A binder for this antitoxin from Nocardiopsaceae faces a mixed chemical problem. The site combines helices bearing leucines and charged side chains with a loop bearing aromatic ones. Covering nonpolar surface is generally rewarding, but any charged group that loses its water along the way needs a new polar partner.

Target sequence: MNEVTLQDAGARLGSLIARAARTGESVRITRDGCAAGVLVSVETYAELQELRRDRDRRLLAEQAAADARGEIAWIRYPARDRSELARGLNEALDL

Starting nanobody (VHH): DVQLVESGGGLVQPGGSLRLSCAASESILRYSFIAWYRQGPGEQRELVAVILTSGSIFYADSVKGRFTISRDNAKNMVYLLMSNLRPEDTAVYYCNRLAKKPWGQGTQVTVSS

Modelled complex:
């Protein structure tokens, strides 16, 4: 992972974007010696978003299973409303 | 043990807007499904909106297009922006992590002329 200061990132933003897009490598940006942000390509960002959605799918499945076993109190609502929630969450997770 | 505290309720006229806040005591909101629920007079508590860890959002049909849930991880806050309010939106509103107990005190929203 490459690292630059905020001042240098500002001066070199175009080349840093092009490098990230070409190589897939991230650029860490520091301010006053502290981490301030990370520049990533659009492809890396898309992968991160899909991994987050995958995590949500797994978490939802685990909570639904635990609720079915009575191990947690997942969502207090009538059974009909539970089915609508499941459908809506699947749509939000693009399932 | 994380606590979620609701605030921002009040009296508002029909057609008005109100923003509710859900404050967390720790930086856990990016790792949890956070939900708003409401309970009207003599009614069962119902789910209103959920924001997932990815930022994906679910709304109950009764509030779609009028309510907006959002999250600010830096401030450990989840918000519910309620627009075009109706008398039937009158309720105590609660935020909670999905599948968690206990409920907080909630914040009262009253929509009346």

All structures and outcomes described here are computed, and none has been measured. Numbering runs sequentially along each chain, without an antibody scheme. Target residues are always identified as such, and all others belong to the binder, whose three binding loops are CDR1, CDR2 and CDR3.

## Candidate 1: V50L and L52E

Both substitutions lie in CDR2, where V50 grazes target L85 and L52 rests against target L89 and L93. Predicted affinity falls relative to the starting design. No reliable pose emerges, but a carboxylate is probably a poor replacement for a side chain lying against leucines.

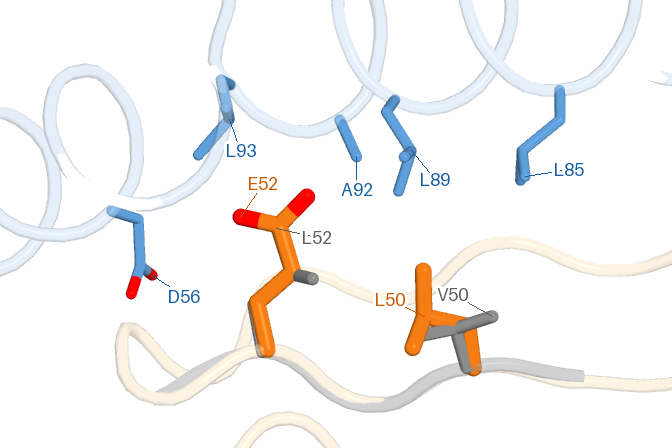
V50L and L52E are overlaid on the earlier pose near target L85, L89 and L93, with old side chains gray, new ones orange and target residues blue. Here and below, any dashes link polar atoms that lie close in one sampled model; the text goes by what most predictions agree on, which may be fewer bonds.

## Candidate 2: L52I and F58I

Isoleucine replaces both L52, which contacts target L89 and L93, and CDR2 residue F58, which covers target L85 and G88. The pair is computed to be unfavorable, and the binder's placement becomes uncertain. Since both positions stay nonpolar, side-chain shape appears to matter too.

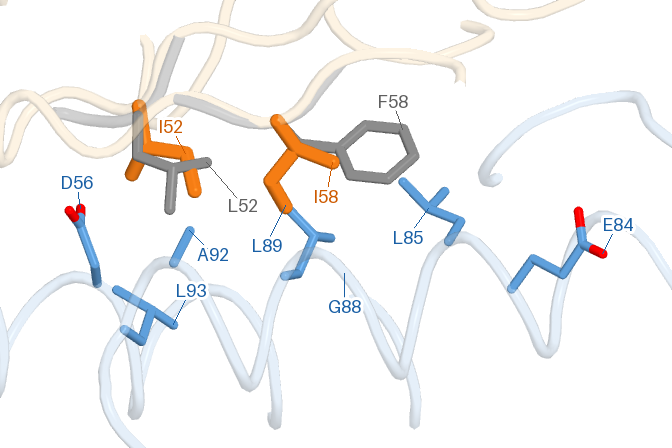
L52I and F58I are superimposed on the earlier pose beside target L85, G88, L89 and L93.

## Candidate 3: S54A and S56V

In CDR2, S54 hydrogen-bonds to target D56 and lies against target R52 and R53, while S56 bonds to the backbone of target A92. Changing them to alanine and valine is predicted to weaken binding. There is no dependable pose, though losing the hydroxyls is a plausible cause.

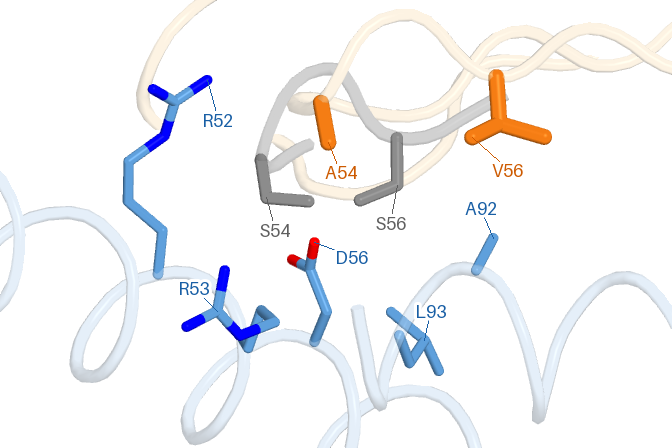
S54A and S56V appear with target R52, R53, D56 and A92.

## Candidate 4: R30K and F58A

R30K retains the charge of a CDR1 residue that only brushes target R55, and F58A removes the ring over target L85 and G88. Predicted binding is reduced, leaving the new contacts unresolved. The missing ring seems the likelier cost, although the substitutions are not separated.

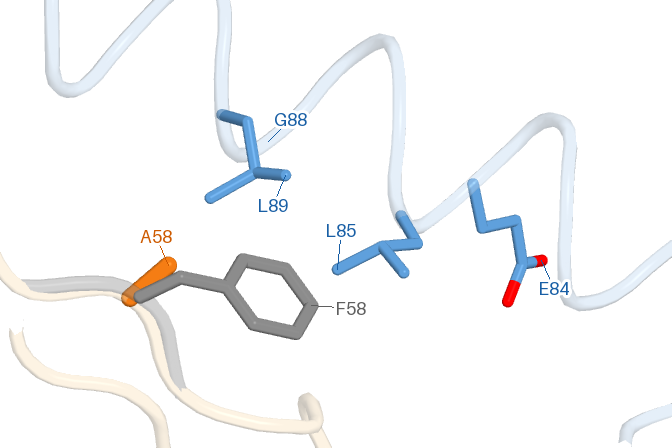
F58A is laid onto the earlier pose near target L85, G88 and L89.

## Candidate 5: T53P and K101M

CDR2 residue T53 hydrogen-bonds to target R55 and D56, also reaching the latter through its backbone. K101 in CDR3 scarcely meets target A73. Introducing proline and methionine is expected to hurt, so the starting design stays. No clear pose results, but proline has neither a hydroxyl nor a backbone NH and probably cannot sustain those bonds.

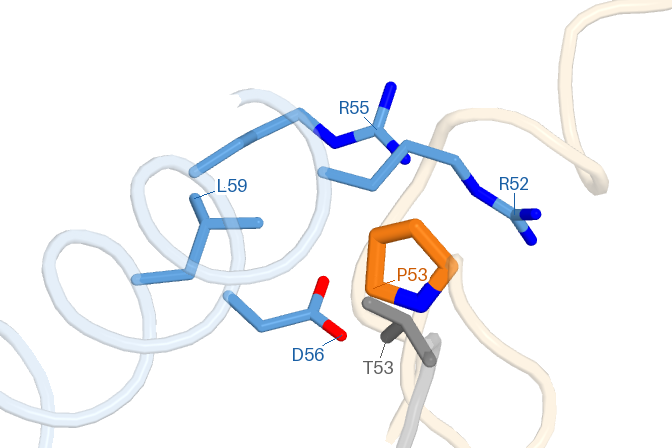
T53P is shown among target R52, R55, D56 and L59.

## Candidate 6: K100G and K101G

Two CDR3 lysines become glycines. K100 has no persistent target contact, and K101 only skims target A73. Predicted affinity rises sharply, making this the best design so far, and both glycines are carried forward.

Neither glycine makes a steady contact. Elsewhere, F33 gains target Q63 and A99 loses target W74, shifts that hardly explain so large a gain. Added backbone freedom or reduced positive charge may let the loop settle more comfortably.

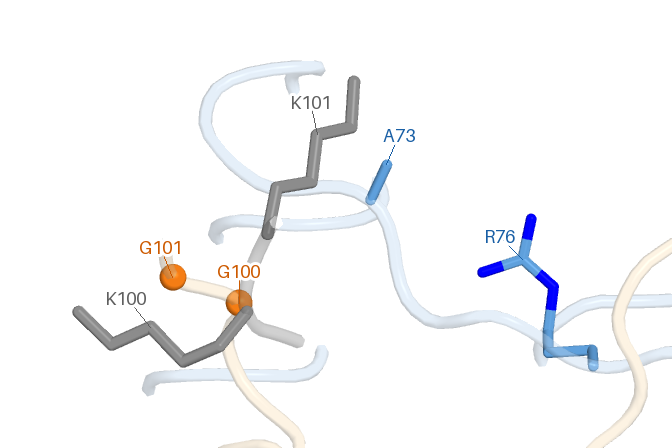
K100G and K101G are shown with target A73 and R76.

## Candidate 7: T53V and L98F

T53V puts a methyl in place of the hydroxyl at the position that bonds to target R55 and D56. L98F enlarges the CDR3 residue resting on target W74. Against the glycine-bearing design, predicted binding is greatly reduced. Without a trustworthy pose, lost hydrogen bonds and a poorly fitting ring both remain possible reasons.

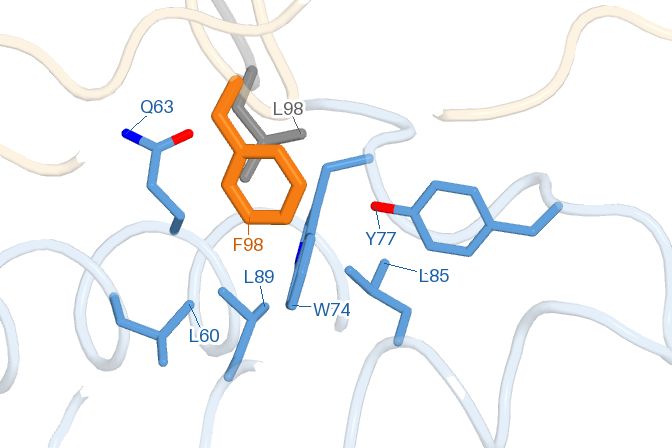
L98F is drawn with target Q63, W74, L85 and L89.

## Candidate 8: S56N and L98F

Asparagine replaces S56, which bonds to the backbone of target A92 and contacts target A92 and L93. Phenylalanine again replaces L98 beside target W74. The combination is computed to be strongly unfavorable.

N56 keeps the hydrogen bond but loses target L93, and F98 leaves target W74 for target L85 and L89. F33, V50 and S54 lose target Q63, L89 and R53, respectively. The larger side chains may disturb the fit across the interface.

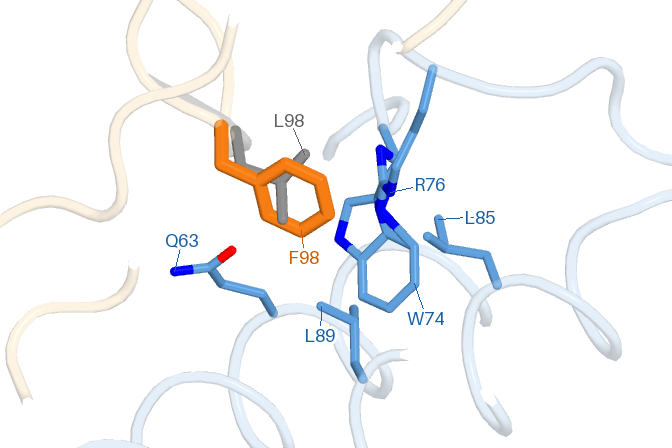
L98F appears alongside target W74, R76, L85 and L89.

## Candidate 9: S56D and I57T

S56D adds a charge at the contact with target A92 and L93, while I57T alters a CDR2 neighbor that grazes target A92. Predicted affinity falls. Binder D56 now forms a salt bridge with target R53, and T57 has no lasting contact. The ion pair apparently fails to repay the lost packing and backbone hydrogen bond.

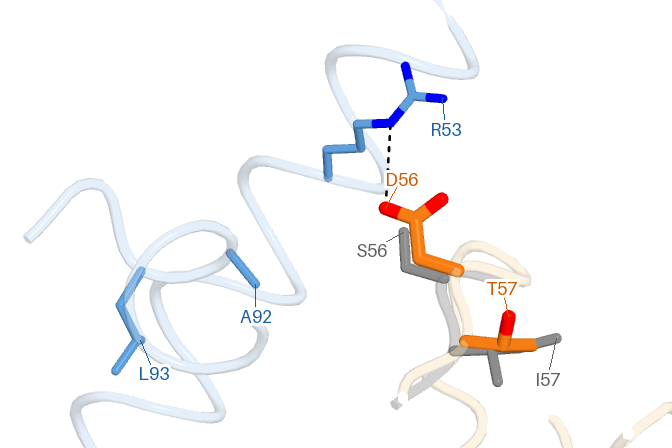
S56D and I57T are shown near target R53, A92 and L93.

## Candidate 10: T53S and F58E

T53, the partner of target R55 and D56, loses its methyl. F58, lying across target L85, G88 and L89, becomes glutamate. These changes are predicted to weaken binding greatly, and no pose is well defined. Serine retains a hydroxyl, so suspicion falls mainly on the charge introduced at a nonpolar patch.

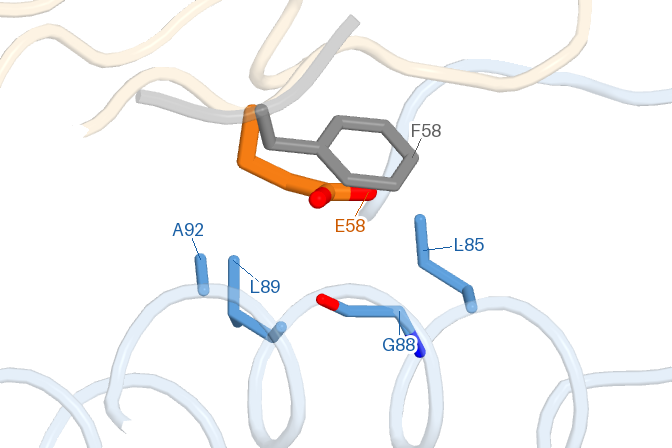
F58E is drawn beside target L85, G88, L89 and A92.

## Candidate 11: I57Y and F58Y

Tyrosines replace I57, in marginal contact with target A92, and F58, over target L85, G88 and L89. Together they are expected to hurt. Both tyrosines retain the contacts of their predecessors, so the contacts do not explain the decline.

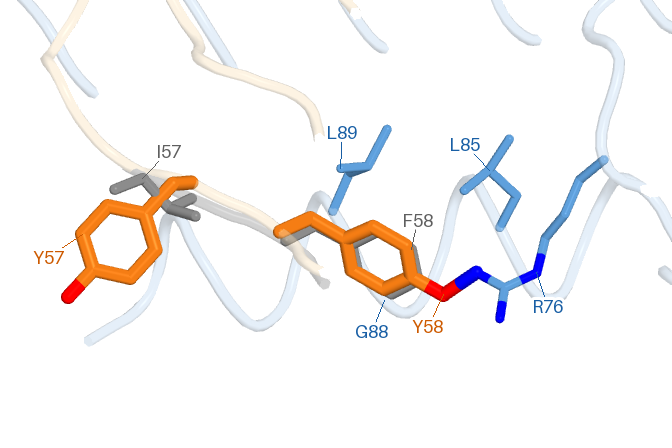
I57Y and F58Y appear with target R76, L85, G88 and L89.

## Candidate 12: F33I and S56N

F33 in CDR1 spans target D56, L59, L60 and Q63, and S56 sits against target A92 and L93. With isoleucine and asparagine in their places, predicted binding is reduced.

I33 reaches only the two leucines, while N56 holds its bond to target A92 but loses target L93. A99 also loses target Q63. New contacts from L47 to target Y77 and from L52 to target D56 seem insufficient to compensate.

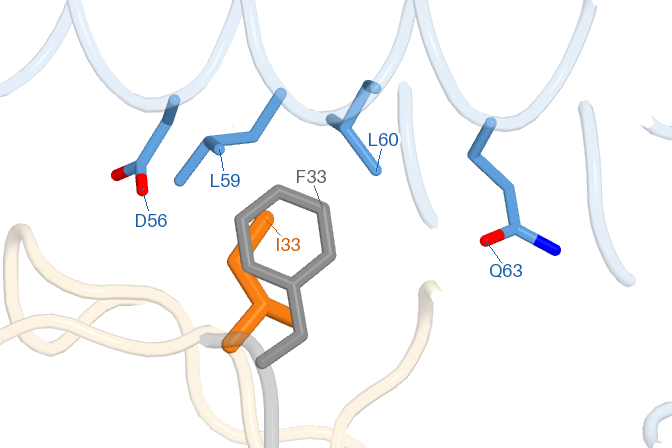
F33I is shown with target D56, L59, L60 and Q63.

## Candidate 13: T53N and S56W

Larger side chains replace T53, bonded to target R55 and D56, and S56, bonded to the backbone of target A92. Predicted affinity falls steeply. The binder cannot be placed reliably, perhaps because these positions need compact groups to keep their hydrogen-bond geometry.

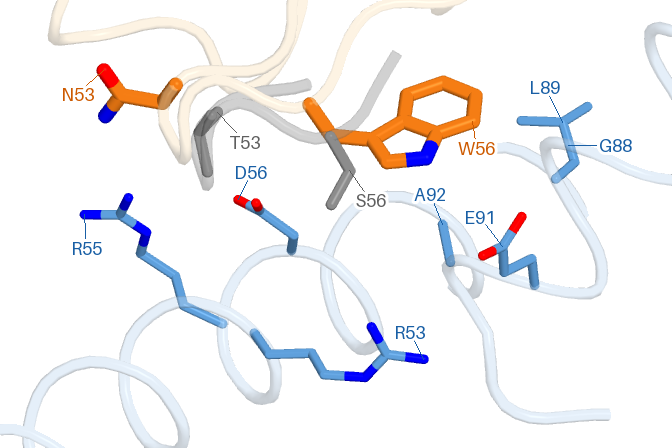
T53N and S56W appear among target R53, R55, D56 and A92.

## Candidate 14: F33N and A99K

F33N exchanges the ring on target D56, L59, L60 and Q63 for a small amide. A99K lengthens and charges a CDR3 residue touching target Q63. This candidate is computed to be highly unfavorable and yields no convincing pose. Lost nonpolar packing and the difficulty of housing a lysine could each contribute.

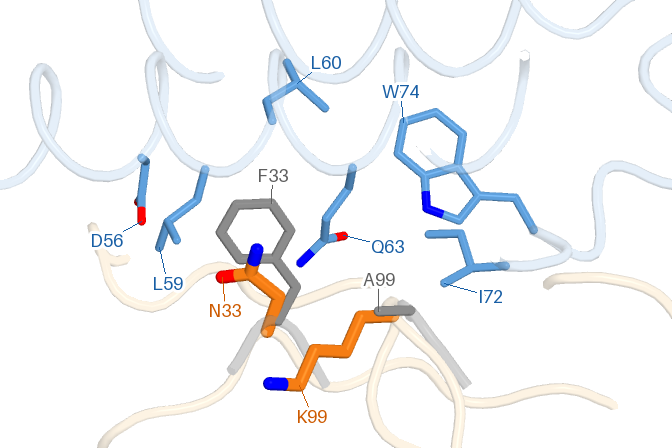
F33N and A99K are overlaid on the earlier pose near target L59, L60, Q63 and W74.

## Candidate 15: L98R and A99D

Charged residues replace L98, against target W74, and A99, against target Q63. The pair is expected to hurt badly. Its contacts are uncertain, but stripping water from two charges probably costs more than any new interaction returns.

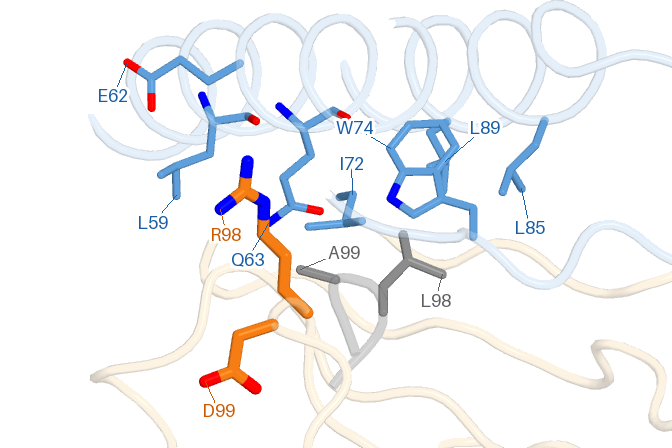
L98R and A99D are superimposed on the earlier pose beside target E62, Q63, I72 and W74.

## Candidate 16: G55D and F58Y

Aspartate replaces G55, a CDR2 residue without a steady target contact, and tyrosine replaces F58 over target L85, G88 and L89. Predicted binding is improved, and both substitutions are kept.

Y58 preserves the ring's contacts, D55 finds no stable partner, and framework residue A60 gains target P78. Because Y58 also occurs in candidate 11, tyrosine alone does not guarantee a gain. D55 might add long-range attraction to the target's arginines, but neither substitution is tested alone.

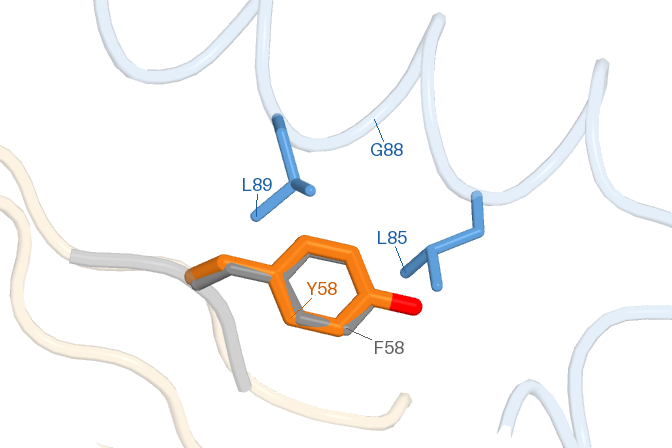
F58Y is shown against target L85, G88 and L89.

## What the target asks of a binder

The best design overall is candidate 16, which carries G55D, F58Y, K100G and K101G. Its interface is modelled with confidence, and its predicted binding is greatly improved over the start.

Final sequence: DVQLVESGGGLVQPGGSLRLSCAASESILRYSFIAWYRQGPGEQRELVAVILTSDSIYYADSVKGRFTISRDNAKNMVYLLMSNLRPEDTAVYYCNRLAGGPWGQGTQVTVSS

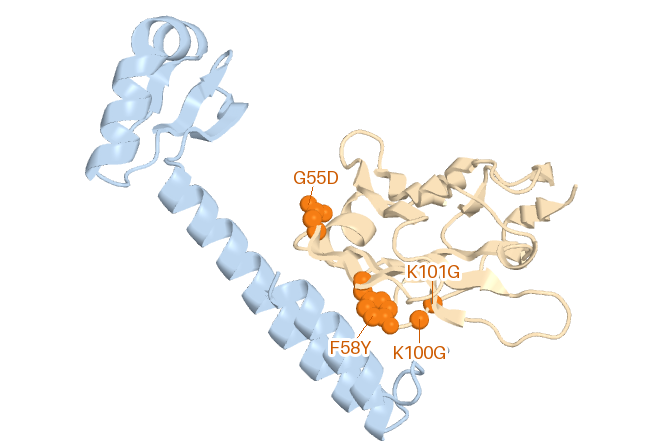
The final complex shows the target in pale blue and the binder in pale orange, with side chains that differ from the start as orange spheres.

Every candidate changes two positions, so preferences at single positions are inferences. The predictions favor small hydroxyl-bearing residues in CDR2: T53 and S54 to hydrogen-bond with target D56, and S56 to fit against target A92 and L93.

Around these they favor well-shaped nonpolar surfaces. F33 covers target L59 and L60, an aromatic ring at position 58 covers target L85, G88 and L89, and V50 and L52 meet target L89 and L93. In CDR3, L98 suits target W74 and the small A99 suits target Q63. The unvaried framework also engages the target loop, with Y37, R45 and W103 on target I75 and a backbone hydrogen bond from L47 to target Y77.

Away from direct contact, the predictions favor glycines over lysines at positions 100 and 101, and accept aspartate at 55. They argue against putting charges on the nonpolar patches, removing the rings at 33 and 58, enlarging L98, or replacing the CDR2 hydroxyl residues with nonpolar or bulky ones.